Reading a Binder's Surface: Holliday Junction Resolvase from a Thermodesulfobacteriota Bacterium

The surface this binder covers is a greasy patch of strands with charges around it. The target is the Holliday junction resolvase of a Thermodesulfobacteriota bacterium, a member of a family of enzymes that cut four-way DNA junctions. The binder is a small helical protein of 65 residues. Both the structures and the verdicts below are computed predictions; nothing here has been measured.

Target sequence: MAARSRYRLGRRLEYRIKKLLEEHGYEVIRSAGSHGRWDLVAVKQGIVRLIQVKKGKVQKHKIKDLMPLLATPVVLSKEAWFYIPRRGIMVVRNDGMDWSKIIVTKAEEDLKHGSRTYNR

Starting binder sequence: DLEELLEILKILIRQAAEDEEIRETVIDRIDEMERMYRRGEVTREEAEDFARRVGRIAKILLKSQ

Predicted starting complex, target first:
Amino acid sequence: MAARSRYRLGRRLEYRIKKLLEEHGYEVIRSAGSHGRWDLVAVKQGIVRLIQVKKGKVQKHKIKDLMPLLATPVVLSKEAWFYIPRRGIMVVRNDGMDWSKIIVTKAEEDLKHGSRTYNR
Amino acid sequence: DLEELLEILKILIRQAAEDEEIRETVIDRIDEMERMYRRGEVTREEAEDFARRVGRIAKILLKSQ
């Protein structure tokens, strides 16, 4: 086995999410230093997902950075993916400026329908 | 040369990503990878794989404009 790099491997949850995205056609890059707002950048034709990876309950203070999408040639989706024990991974998007416009979807369901061109 | 490739990829991302946050985020990742490669904190294979992924990202973004 070749010498392993000292590049800090993503946390297990980040790696799991990266693999799920790759299995659904995304090119994914991740933060090595954990200093940016986004743990993962996932790109597929027509969409860019900027992702924060979280654990535990979905709560407002954990998703303050999810700003509304701006009109662009590509859809930009700012997301938080939560691992919730016994429920799995939930994808959270903000379609508005307040808590009432947060959309929460199971990851497996989101990935089937996250890109309209992919699952239709 | 891998370091030269990473610098070229930053130029491509600046052209390909119209959104400032996408552009800044990806460029920060390229800079981070370049620093780690120079320090020996990632293998050449890991840095090359990263560069290929960024190249594919730039291609996708250019097609989406």

On the target, Ile29, Val43, Val48 and Leu76 offer nonpolar side chains. Glu22 and Glu27 carry negative charge, Arg37 and Lys78 positive charge, and Tyr7 and Ala32 lie toward another edge. In the starting model, the binder meets this surface mainly with its second and third helices. Binder Ile22 and Val26 sit on the greasy strands, binder Arg53 and Arg56 pair with the target's acids, and binder Glu21 pairs with its bases. Each round below changes the reference, meaning the best design so far, and asks how the result compares.

1. Binder Glu46, on the third helix, hydrogen-bonds to target Ser5. What does the substitution E46Q do, keeping a similar shape but removing the charge? It scores below the reference, which stays as it was. The model settles on no trustworthy placement for Gln46, so its new contacts are unknown. Target Arg6 and Arg8 are close by in sequence, and losing a negative charge near them may be part of the cost.

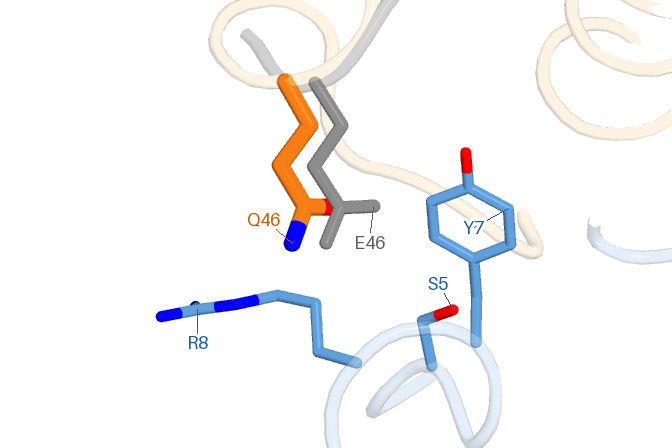
E46Q in close-up, with the old side chain gray, the new one orange, and target Ser5, Tyr7 and Arg8 blue. In every panel, a dashed line is a polar contact in that particular model; the text goes by what most predictions agree on, which may be fewer bonds.

2. Binder Val26, on the second helix, rests against target Ile29. How does the reference respond to V26E, which puts an acid there? The variant is inferior by the score and is not carried forward. No reliable position emerges for Glu26. A likely reason is that a charged side chain is a poor partner for nonpolar Ile29.

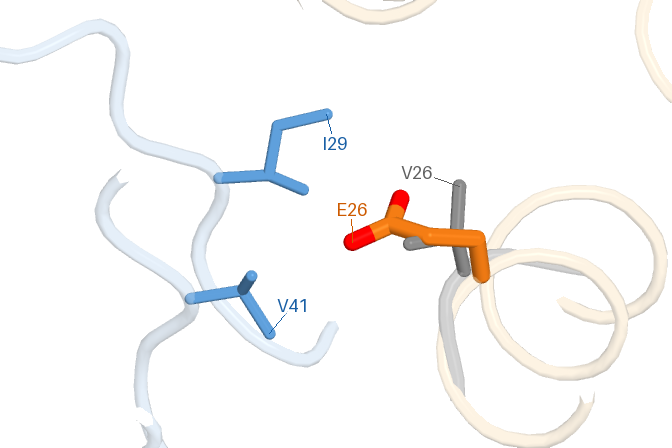
V26E in close-up, with target Ile29 and Val41.

3. One turn earlier on the same helix, binder Ile22 touches target Val48 and Leu76. Can a tyrosine take its place, as in I22Y? By the score the answer is no: the variant falls below the reference, and isoleucine stays. The prediction gives no dependable view of Tyr22. Its larger, partly polar side chain may suit this nonpolar spot less well than compact isoleucine.

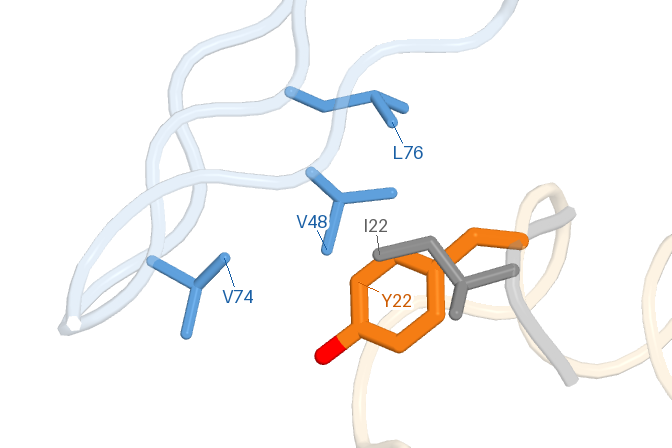
I22Y in close-up, with target Val48, Val74 and Leu76.

4. Binder Val54, on the third helix, makes only slight contact with target Ile29. Does the larger aromatic ring of V54F make more of that neighbor? The substitution scores below the reference and is set aside. Phe54 has no well-defined placement in the model, so the contacts cannot explain the loss. The added bulk may simply be hard to accommodate.

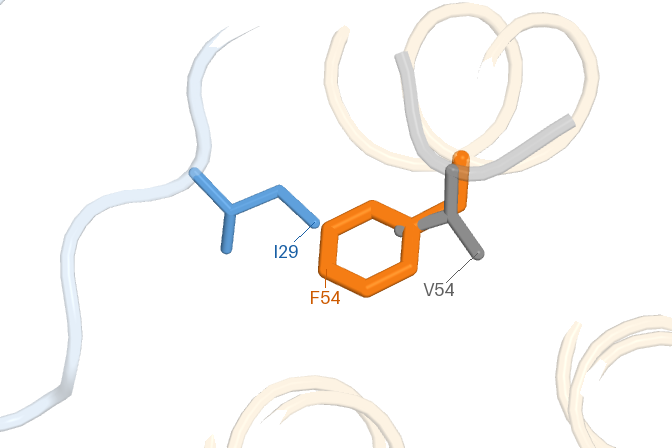
V54F in close-up, with target Ile29.

5. Two substitutions arrive together, E41R and L61R. Binder Glu41, in a loop, lies against target Arg6, and its backbone hydrogen-bonds to Ser5 and Arg6. Binder Leu61, on the third helix, lightly meets target Val43 and Val48. What do two new arginines bring? The pair is inferior by the score, and the reference is unchanged. Neither arginine is placed with confidence. Arg41 would bring positive charge near target Arg6, and Arg61 would bring it to a nonpolar area; either could hurt, and this round cannot separate them.

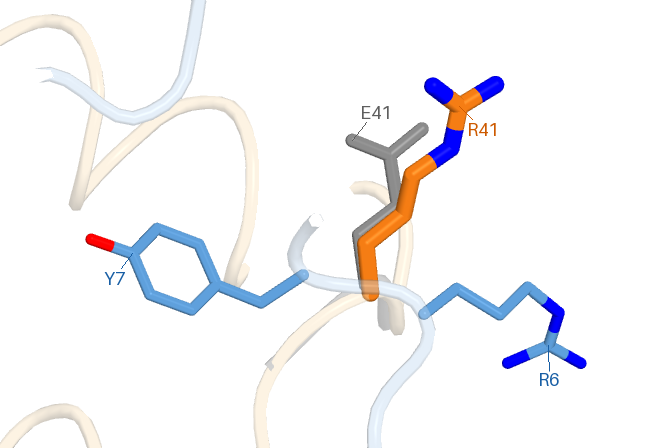
E41R laid onto the earlier design's pose, with target Arg6 and Tyr7.

6. Binder Glu21, on the second helix, forms salt bridges with target Arg37 and Lys78, hydrogen-bonds to Trp38, and lies against Trp38 and Leu50. What is left if E21T removes the charge? By the score, the variant is about level with the reference, which is kept. Thr21 now rests on target Leu76. Elsewhere, binder Arg53 gains contact with target Ile29, while binder Glu32 loses its contact with Ala32 and its hydrogen bond to the backbone of Gly33. Threonine's nonpolar methyl group may partly make up for the lost charge pairs.

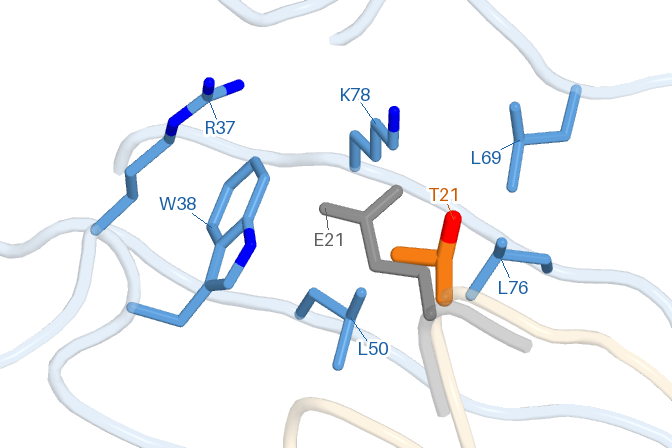
E21T in close-up, with target Arg37, Trp38, Leu50, Leu69, Leu76 and Lys78.

7. Binder Arg53, on the third helix, makes salt bridges with target Glu22 and Glu27, though target Lys18, of like charge, is also near. Is a nonpolar ring, R53F, a workable exchange? The variant scores far below the reference, and arginine remains. The model offers no credible arrangement for Phe53. The probable reason is plain: phenylalanine has no charge with which to answer two acids.

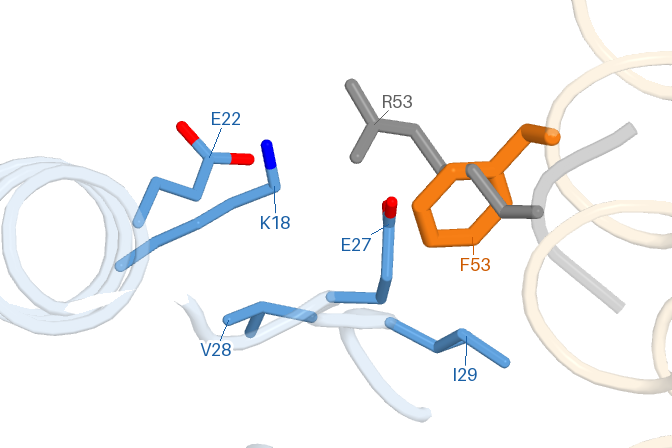
R53F in close-up, with target Lys18, Glu22, Glu27, Val28 and Ile29.

8. Binder Met33, on the second helix, lies against target Tyr7. Would a second aromatic side chain, M33Y, serve better beside that tyrosine? The round ends below the reference, so methionine stays. Tyr33 is not confidently placed, and the contacts do not explain the drop. Methionine's greater flexibility may matter here; an aromatic neighbor is evidently not enough to guarantee a gain.

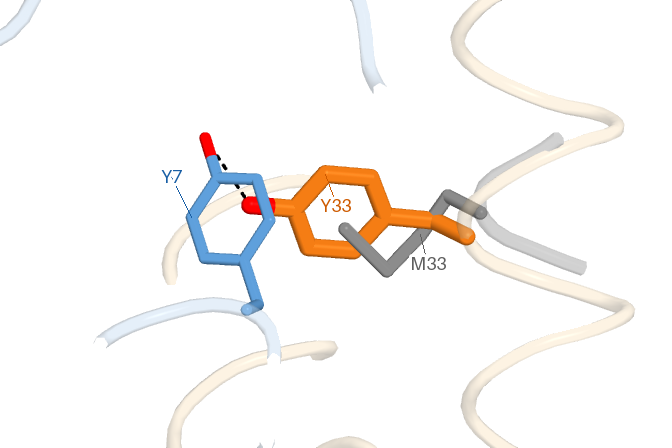
M33Y in close-up, with target Tyr7.

9. Binder Asp19 sits in the loop before the second helix and only grazes target Thr72 and Leu76. What follows from D19V, which trades its charge for a small nonpolar side chain? The variant is far superior by the score and becomes the new reference. Val19 now makes firm contact with target Thr72. Valine likely suits this spot better because it can use the nonpolar parts of its neighbors without a charge left unpaired.

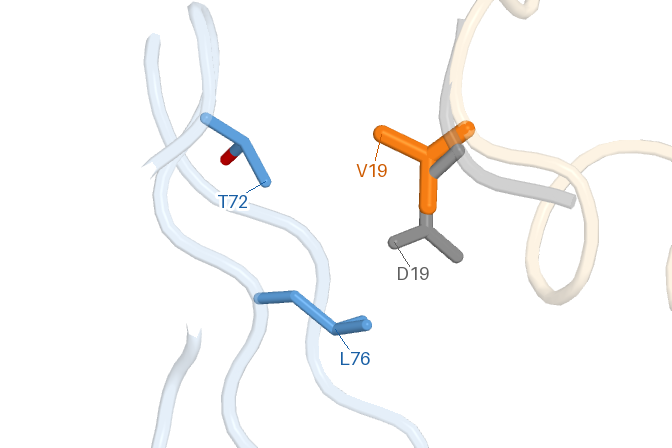
D19V in close-up, with target Thr72 and Leu76.

10. With Val19 in place, binder Glu21 still bridges to target Arg37 and Lys78, hydrogen-bonds to Trp38 and touches Leu50. How does the smaller, uncharged serine of E21S fare? It scores far below the reference, and glutamate is retained. Ser21 has no trustworthy placement. Serine lacks both the charge of glutamate and the methyl group of threonine, which came out level in the earlier background; that may be why it does so much worse.

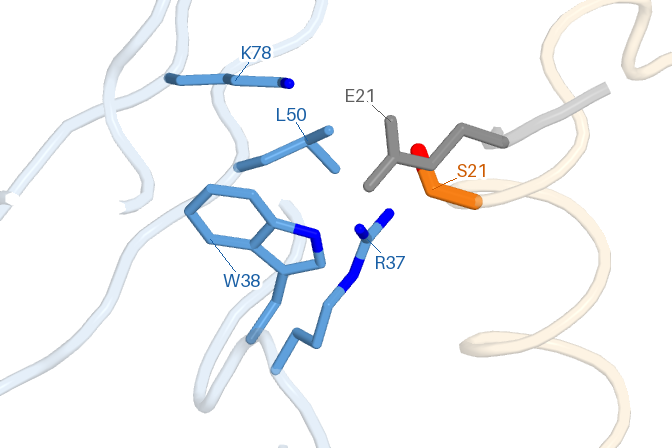
E21S in close-up, with target Arg37, Trp38, Leu50 and Lys78.

11. Binder Leu61 has only light contact with target Val43 and Val48. Does trimming it, L61A, matter? It does: the variant is inferior by the score, and leucine stays. Ala61 does rest on target Val43, but binder Ile60 loses its contact with Lys44, and binder Ser64 loses its hydrogen bond to the backbone of Gly46. Alanine's smaller nonpolar surface may support this end of the helix less well.

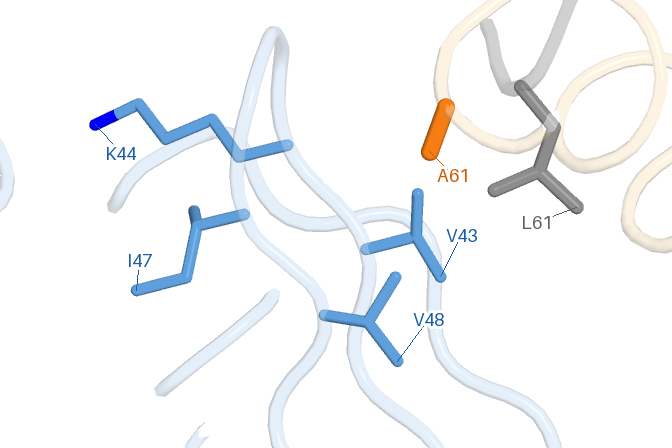
L61A in close-up, with target Val43, Lys44, Ile47 and Val48.

12. Next to Val19 in the binder's loop, Glu18 lightly touches target Pro73. Can proline replace it, as in E18P? The variant scores far below the reference and is dropped. The model does not commit to a position for Pro18, and so slight an original contact cannot account for so large a fall. Proline restricts the backbone, so a disturbed loop is one possible cause.

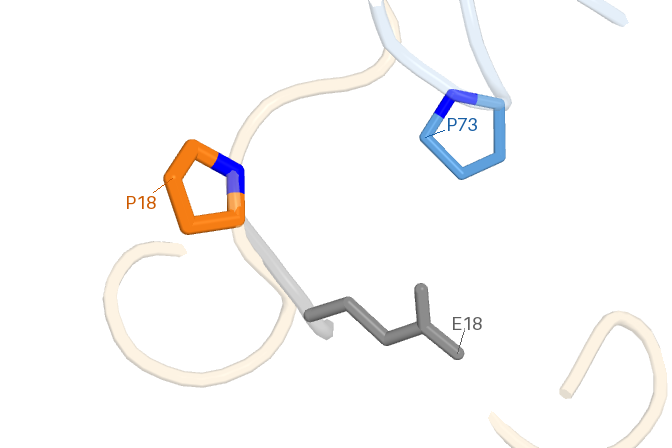
E18P laid onto the earlier design's pose, with target Pro73.

13. Binder Met36, on the second helix, touches target Tyr7 and Ala32. What does the ring of M36F change? The variant scores above the reference and replaces it. Phe36 keeps its contact with Ala32 but no longer has one with Tyr7, while binder Glu32 gains a hydrogen bond to target Ser31. The contacts at the position itself do not grow, so they explain the gain only partly; the broad nonpolar ring may suit the Ala32 area.

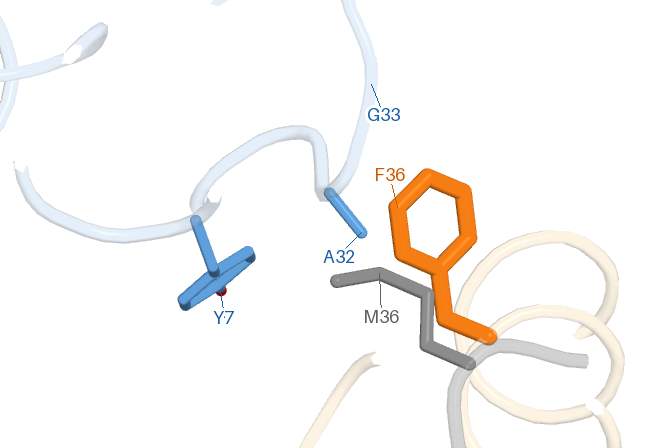
M36F in close-up, with target Tyr7, Ala32 and Gly33.

14. Now E21Q and E46Y are made together. Binder Glu21 pairs with target Arg37 and Lys78, hydrogen-bonds to Trp38 and touches Leu50; binder Glu46 now forms a salt bridge with target Arg8 and lies against Tyr7. Can the interface spare both acids? The double variant is far inferior by the score, and the reference holds. Neither new side chain is placed reliably. Losing negative charge opposite target bases is a likely factor, but the two losses cannot be told apart.

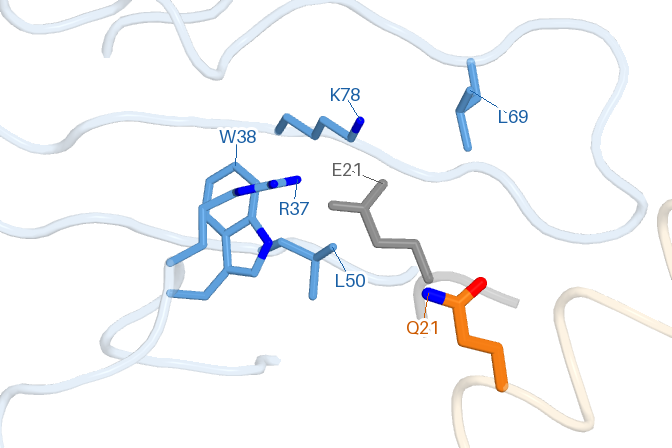
E21Q laid onto the earlier design's pose, with target Arg37, Trp38, Leu50, Leu69 and Lys78.

15. Another pair, V19N and T43S, changes two of the binder's loop residues. Val19 lies against target Thr72 and Pro73, and binder Thr43 touches target Arg4. What do these more polar versions do? Together they score below the reference, which is kept. Asn19 only brushes target Leu69 and Leu76, and Ser43 has no lasting contact. Binder Gln65 gains Pro73, but binder Val54 loses Ile29. Both substitutions give up nonpolar surface, which may explain the result, though neither can be blamed alone.

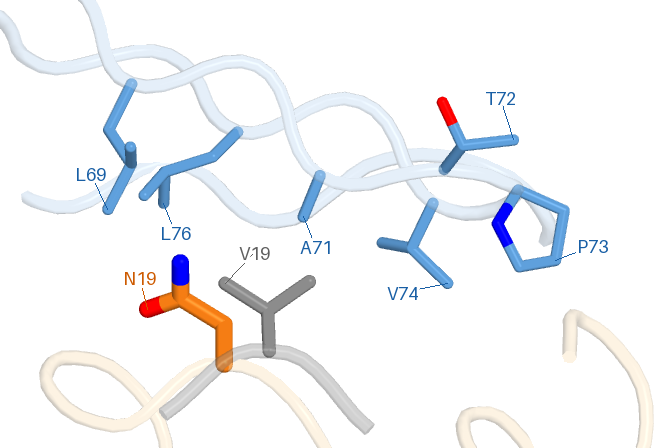
V19N in close-up, with target Leu69, Ala71, Thr72, Pro73, Val74 and Leu76.

16. The substitutions I8S and R29M are also made together. Binder Ile8, on the first helix, has no lasting contact with the target. Binder Arg29, on the second, lies against target Ile29 and Ser31 and hydrogen-bonds to the backbone of Trp38. What does the pair achieve? It scores far above the reference, and both substitutions are carried forward. Ser8 still has no lasting contact, while Met29 touches target Ile29, Arg30, Ser31 and Val41. Binder Glu21 gives up its hydrogen bond to Trp38 and its contact with Leu50 but gains Leu76; binder Met33 gains Ala32. Methionine's nonpolar side chain plausibly suits Ile29 and Val41, but the share owed to Ser8 is unknown.

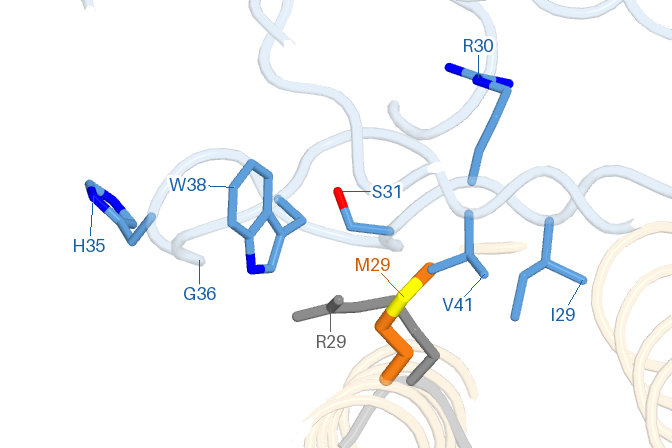
R29M in close-up, with target Ile29, Arg30, Ser31, His35, Gly36, Trp38 and Val41.

17. Binder Leu61 now rests on target Val74. Does its isomer, in L61I, do the same job? By the score the two are about equal, and the reference keeps leucine. Ile61 touches target Val48 instead of Val74, and binder Arg53 loses its contact with Lys18. The similar size and nonpolar character of the two side chains probably account for the small difference.

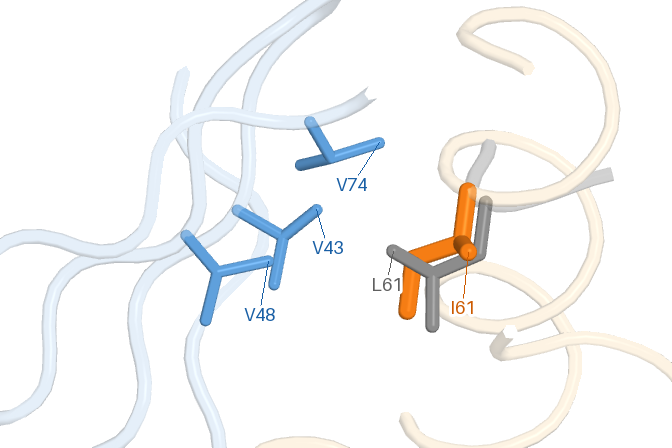
L61I in close-up, with target Val43, Val48 and Val74.

The best design overall is the one from round 16, carrying D19V, M36F, I8S and R29M. It scores far above the starting design, and its interface is predicted with confidence.

Final binder sequence: DLEELLESLKILIRQAAEVEEIRETVIDMIDEMERFYRRGEVTREEAEDFARRVGRIAKILLKSQ

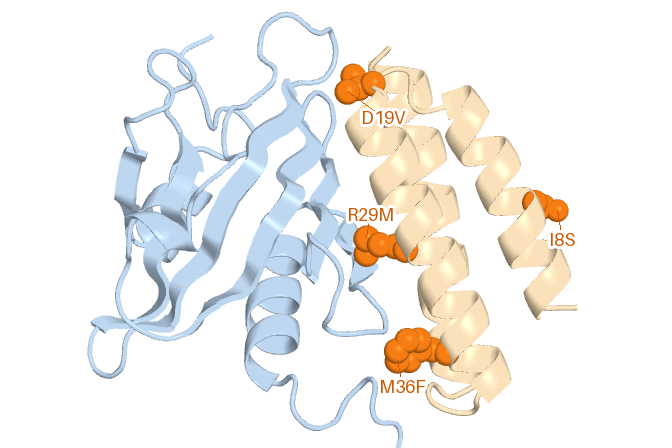
The whole final complex, target pale blue and binder pale orange, with the side chains that differ from the start shown as orange spheres.

What does this target want from a binder? The predictions favor nonpolar side chains of fitting size over its strands. Isoleucine at binder position 22 and valine at 26 outscore the alternatives tried, and methionine at 29 belongs to a much better pair, though its own share is unproven. At 61, leucine and isoleucine are about equal, alanine is worse, and arginine was tried only in a losing pair.

The charged rim calls for opposite charges. Arginine at 53 faces target Glu22 and Glu27, and replacing it with phenylalanine is costly. Glutamate at 46 is favored over glutamine near the target's arginines. At 21, glutamate is the safe choice beside Lys78: threonine matched it in the starting background, serine fell far behind later, and glutamine was tested only alongside another change.

Near target Thr72, valine at 19 is strongly favored over aspartate; asparagine lost, but in a pair. Toward Tyr7 and Ala32, the predictions favor phenylalanine at 36 yet methionine over tyrosine at 33, so aromatic residues need testing position by position. The choices to avoid are an acid against Ile29, extra bulk at 22 or 54, and proline at 18.